Fitting a helical minibinder to a YbaB/EbfC family protein

A binder for the YbaB/EbfC family nucleoid-associated protein from Actinokineospora has to cover an extended surface of helices and loops, where leucine, methionine and phenylalanine lie among polar and charged residues. Burying the nonpolar groups releases water, but burying their polar neighbors is costly unless they find new partners. Each side chain of the binder must therefore suit its surroundings in both shape and chemistry. All structures and binding effects described here are computed, and none has been measured.

Target sequence: MPGEDLTELRARNAAMKEQVDNLLDTFHRQTEALRDAQQEAAQVTATVTSTDGLVTATVDATGVLSALEISPSAFAKTTPEVLAREVLRLSRQGASKVRGQVSALMTPLTSGLPDLDDLFEDAPALKDLLPEIQVTAPVADDPLDDEDGAPDTWLRKRRS

Starting binder sequence: SAEIRAQLALLVNLNRLRDIRPYMRKAAASYRFLVDLARRMEENGDDPDDVAEVRRLAANSLELYRKLAAKEREIVRFIRDAIEMIRRVRAAR

The starting binder meets the target with two helices. Each trial makes a substitution in the template, the best design so far, and compares the result with it. Substitutions always refer to the binder.

Trial 1 is R5A, near the beginning of the first helix, where the arginine has no consistent contact with the target. Predicted binding is unchanged. The pose shifts, the alanine just grazes target Q38, and binder L14 picks up target L126. The long, charged side chain appears to contribute little in this template, which stays as it is.

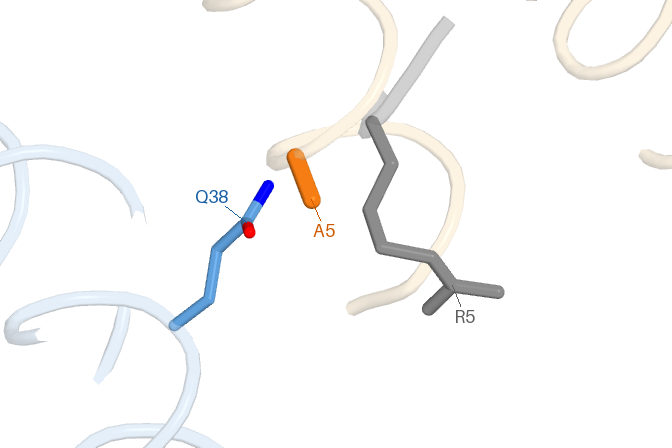
R5A beside target Q38, with the old side chain in gray, the new one in orange and target residues in blue. Only one of the repeated predictions is pictured each time, with dashes for its possible hydrogen bonds; only those that persist from model to model count as bonds in the text.

Trial 2, Y23L, replaces a tyrosine farther along the first helix that rests against target Q19 and L23. The variant comes out level in the prediction. Leucine keeps both neighbors and adds target V20, while the pose shifts and binder K26 loses its packing against target M16. An aliphatic side chain seems able to stand in for the ring, though without an advantage, and the tyrosine stays.

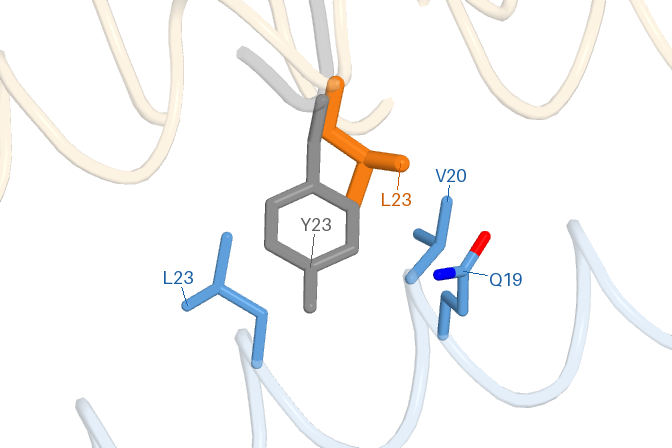
Y23L with target Q19, V20 and L23.

Trial 3, A28S, adds a hydroxyl to a first-helix alanine that only brushes target G149 and P151. There is no predicted gain or loss. The serine finds no lasting partner, and in the shifted pose binder L11 trades target T110 for L119. Position 28 is probably too peripheral for so small a change to matter, and the starting design remains the template.

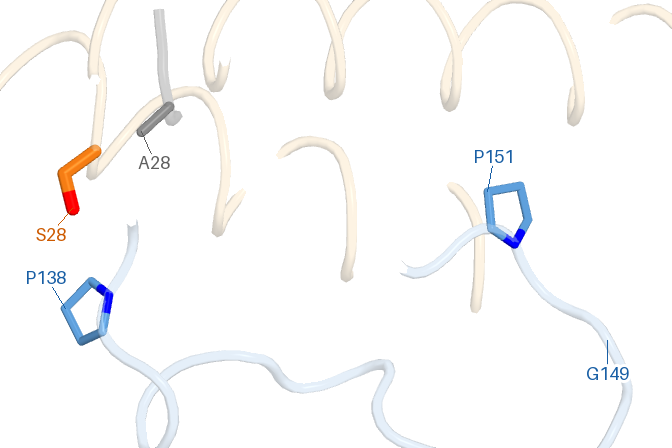
A28S with target P138, G149 and P151.

Trial 4 is L8F. This first-helix leucine lies against target L34 and T110, which belong to different helices. The result is a predicted gain. In a shifted pose, the phenylalanine contacts target L34, A37, Q38 and A41 on one side and V102, L105, M106 and L109 on the other. Elsewhere, binder R5 makes a backbone hydrogen bond with target Q38, and binder L11 and L14 reach target M106 and P114, respectively, although binder E53 loses its packing on target L6.

The likely reason is that the target helices enclose a mostly nonpolar pocket that leucine fills incompletely. A broad, rigid ring can bury more of its lining and has few rotatable bonds to immobilize. L8F is carried forward in the new template.

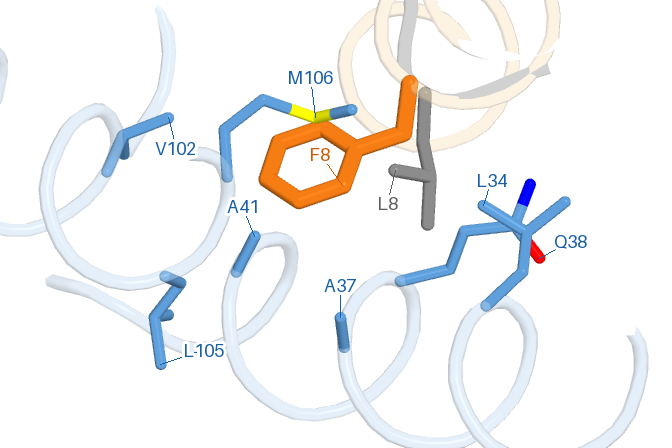
L8F with target L34, A37, Q38, A41, V102, L105 and M106, the old binder being laid onto the new pose.

Trial 5, V76L, lengthens a valine in the second helix that has no regular contact with the target. Predicted binding stays about the same. The pose shifts, and the leucine reaches just far enough to skim target F120. Such a glancing contact presumably buries too little surface to help, and the valine stays.

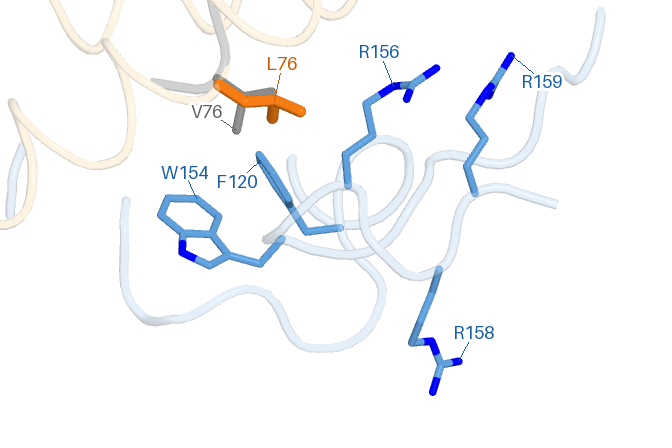
V76L with target F120, W154, R156, R158 and R159.

Trial 6 is Y23H. In the current template the tyrosine lies against target Q19, V20 and L23. The prediction puts the variant on a par with the template. Histidine, a smaller and more polar ring, keeps target Q19 and L23 but loses V20. Taken with the leucine variant, this suggests that position 23 does not need tyrosine's full size or its hydroxyl. The template is unaltered.

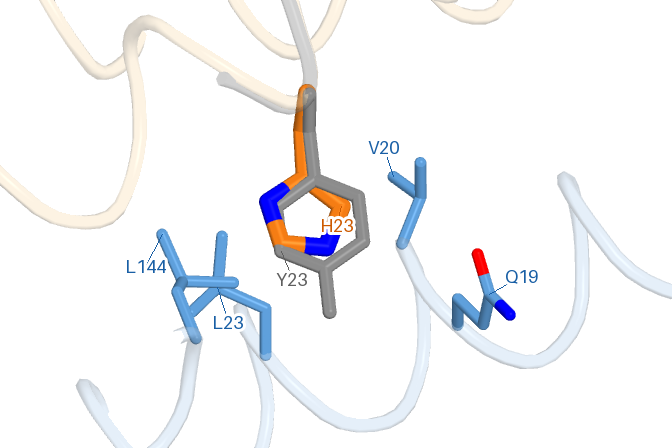
Y23H with target Q19, V20, L23 and L144.

Trial 7, R32H, exchanges a first-helix arginine that has no stable partner on the target. Predicted binding is again unchanged. The histidine also lacks a partner, although binder P22 now contacts target L144. Acidic target residues lie in the vicinity, but the arginine forms no persistent salt bridge with them, which may explain why its charge is dispensable. The substitution is not kept.

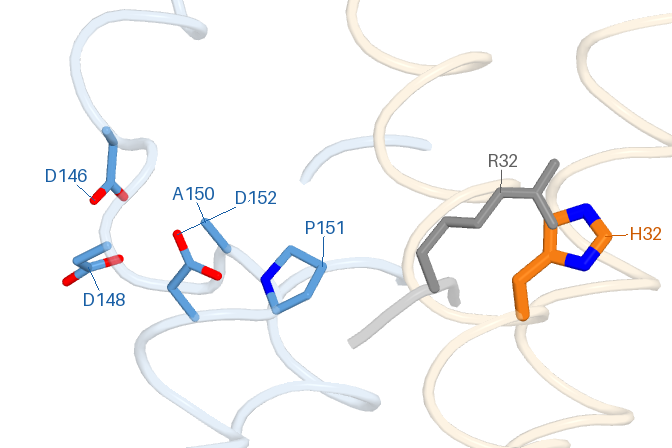
R32H with target D146, D148, A150, P151 and D152.

Trial 8, L57D, puts a negative charge in the second helix. The leucine it replaces packs against target L9, R10 and N13 and makes a backbone hydrogen bond with N13. The variant comes out neither ahead nor behind in the prediction. Aspartate gives up those contacts and forms a salt bridge with target R10, while binder N60 loses its hydrogen bond to target N13. The ion pair may compensate for what is lost, showing how quite different chemistries can reach a similar balance. The template keeps its leucine.

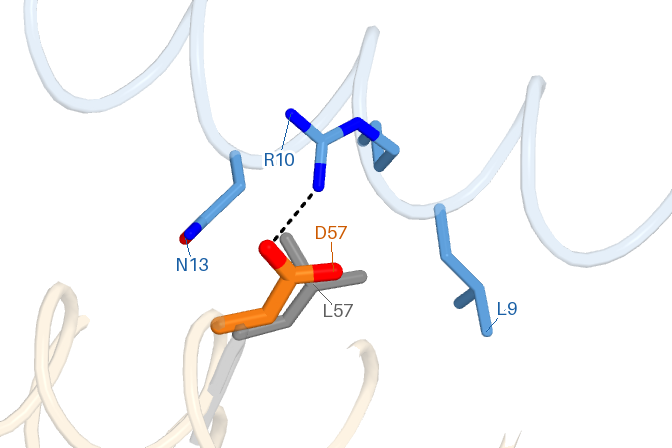
L57D with target L9, R10 and N13.

Trial 9, F33V, shrinks a first-helix phenylalanine that makes only faint contact with target L9. No change in binding is predicted. The valine no longer engages the target, but there was probably little to lose. An aromatic ring at the margin of an interface need not contribute as one enclosed in a pocket can. F33V is set aside.

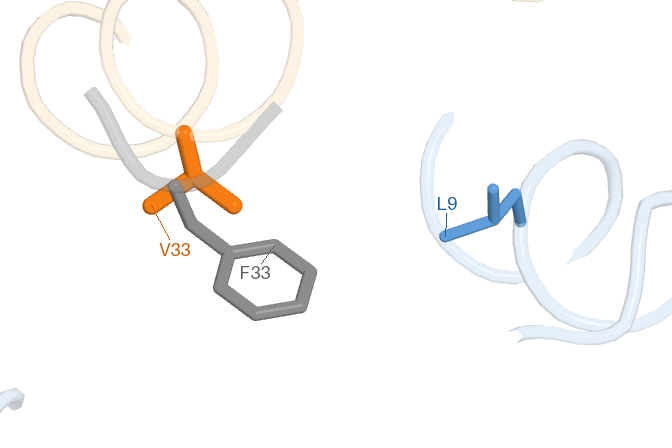
F33V beside target L9.

Trial 10 is L11I, about one helical turn from binder F8, where the leucine nestles against target M106, T110 and L113. Predicted binding holds steady. Isoleucine retains target M106 and T110 and loses L113. The two side chains share their size and nonpolar character, and the patch apparently tolerates moving the branch nearer the backbone. The leucine is retained.

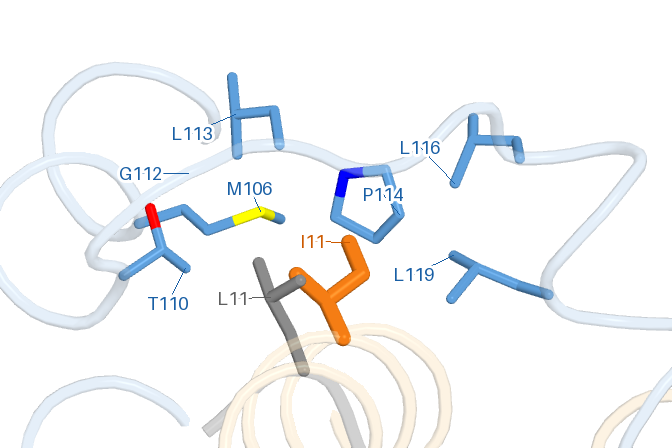
L11I with target M106, T110, G112, L113, P114, L116 and L119.

Trial 11, Y65F, removes the hydroxyl from a second-helix tyrosine. This residue touched target A150 in the starting design but has no dependable contact in the current template. The two designs come out even in the prediction. Phenylalanine makes no lasting contact either, so the hydroxyl seems irrelevant to the interface, and the template stands.

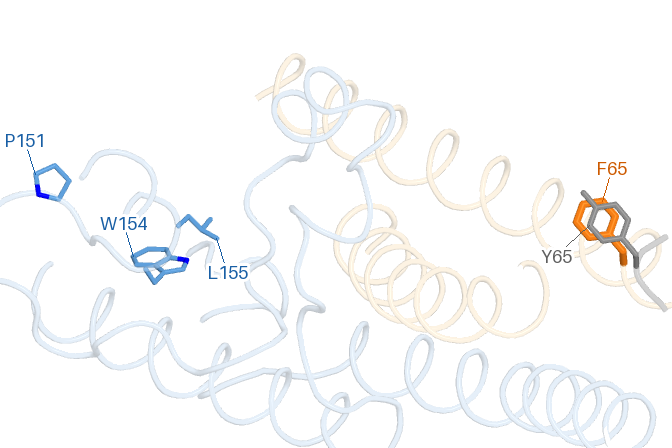
Y65F with target P151, W154 and L155.

Trial 12, S1F, places a large ring at the binder's amino terminus, just ahead of the first helix, where the serine lightly touches target A42 and T62. The result is a predicted loss. The phenylalanine only grazes target A61 and T62, and the pose shifts. Binder F8 loses target A37 and Q38 while gaining T107 and T110. Binder R5 loses its backbone hydrogen bond with target Q38, and binder I4 meets target R99.

A plausible reading is that the terminal ring finds no pocket of its own and disturbs the seating of binder F8. Added nonpolar bulk can thus alter contacts some distance away. The serine stays.

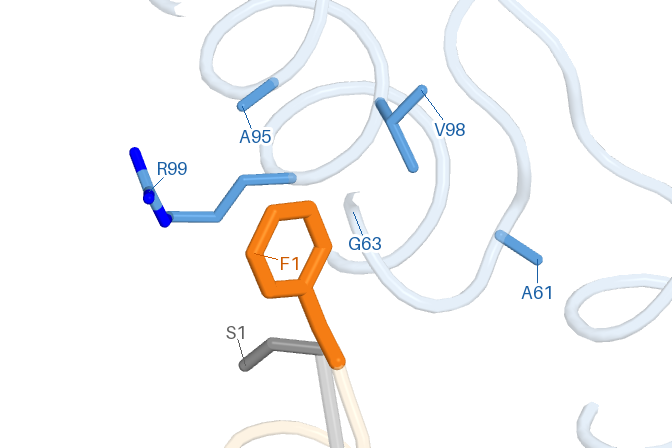
S1F with target A61, G63, A95, V98 and R99, the old binder being laid onto the new pose.

Trial 13 is R16M, in the first helix. The arginine lies against target F27 and makes hydrogen bonds to the backbone of F27 and to target Q30. Predicted binding is improved. Methionine keeps the packing on target F27, loses the hydrogen bonds, and is accompanied by a shift in pose. Binder I4 gains target V102, binder Q7 gains target M106, and binder L10 gains target L126. Meanwhile binder F8 loses target Q38 and V102, and binder L11 loses target L113.

Hydrogen bonds at an interface replace bonds to water, so they may not repay the cost of partly burying a charge. Methionine offers the target's ring a flexible, nonpolar partner without that cost, and may also let the helix settle more favorably. The contacts cannot separate these explanations. R16M joins L8F in the template.

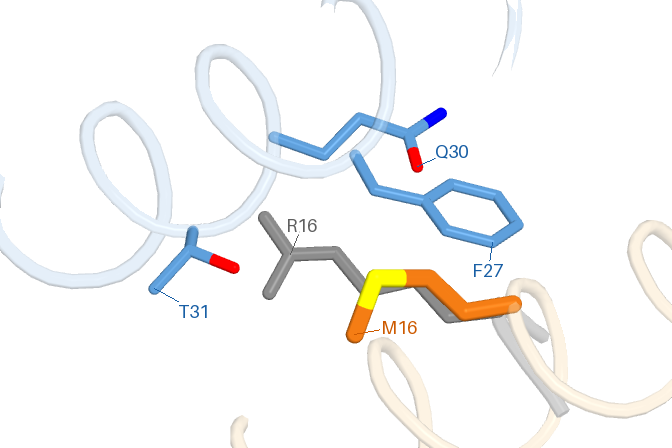
R16M with target F27, Q30 and T31.

Trial 14 applies Y23H to this new template, in which the tyrosine touches target Q19, L23 and L144. Predicted binding is unchanged. Histidine keeps only target L23. That contact is common to every side chain tried here, so the others may be of minor value. The tyrosine remains.

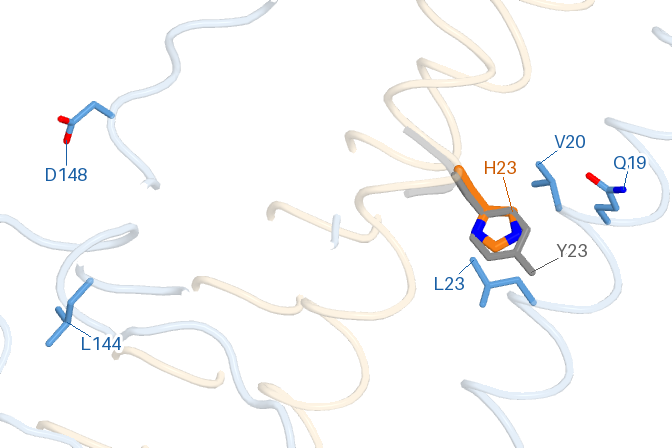
Y23H with target Q19, V20, L23, L144 and D148.

Trial 15 revisits V76L, with the valine now resting against target F120. The variant ties with the template in the prediction. Leucine contacts target L119 instead, binder I79 loses that same residue, and binder R87 gains a hydrogen bond to the backbone of target D122. The longer side chain appears to redistribute the packing without adding to it, and it is not adopted.

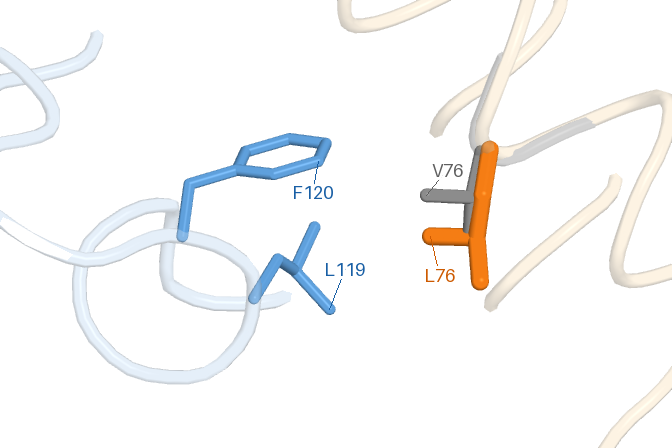
V76L with target L119 and F120.

The best design overall is L8F+R16M. It comes out far ahead of the starting design in the prediction, and its interface is modelled with confidence.

Final binder sequence: SAEIRAQFALLVNLNMLRDIRPYMRKAAASYRFLVDLARRMEENGDDPDDVAEVRRLAANSLELYRKLAAKEREIVRFIRDAIEMIRRVRAAR

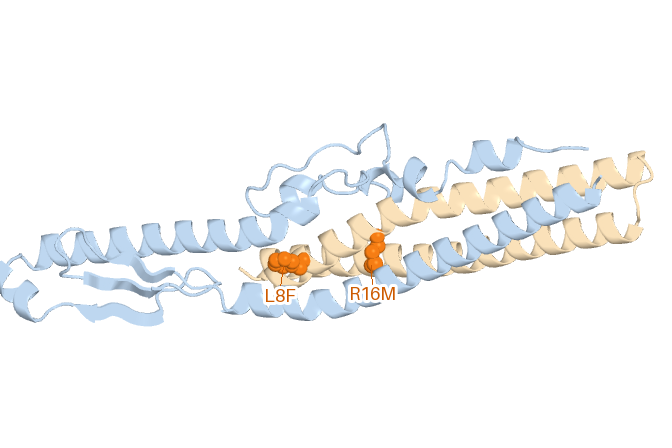
The whole final complex, with the target in pale blue, the binder in pale orange and the side chains that differ from the start as orange spheres.

For this target, the predictions favor a large aromatic side chain at binder position 8, in the pocket formed by target A37, A41, L105, M106 and L109. At position 16 they favor uncharged, flexible methionine over arginine against target F27, a ring also covered by binder I20 and I75. Around these sites, binder L10, L11, L14 and L17 meet the nonpolar stretch from target M106 to L130, and binder V76, I79 and I83 gather at target F120. The second helix also supplies polar partners, with E53 pairing with target R10, K67 with target D21, and N60 and S61 with target N13. Most of these supporting residues were not varied, so their roles are inferred from the modelled structure.

The predictions leave room for leucine or isoleucine at binder position 11, tyrosine, leucine or histidine at 23, leucine or aspartate at 57, and valine or leucine at 76. The substitutions tried at 5, 28, 32, 33 and 65 offer no predicted benefit. What the predictions disfavor is a bulky ring at the amino terminus and a return to arginine at 16. Nonpolar surface appears most useful where the target has a matching pocket or face to receive it.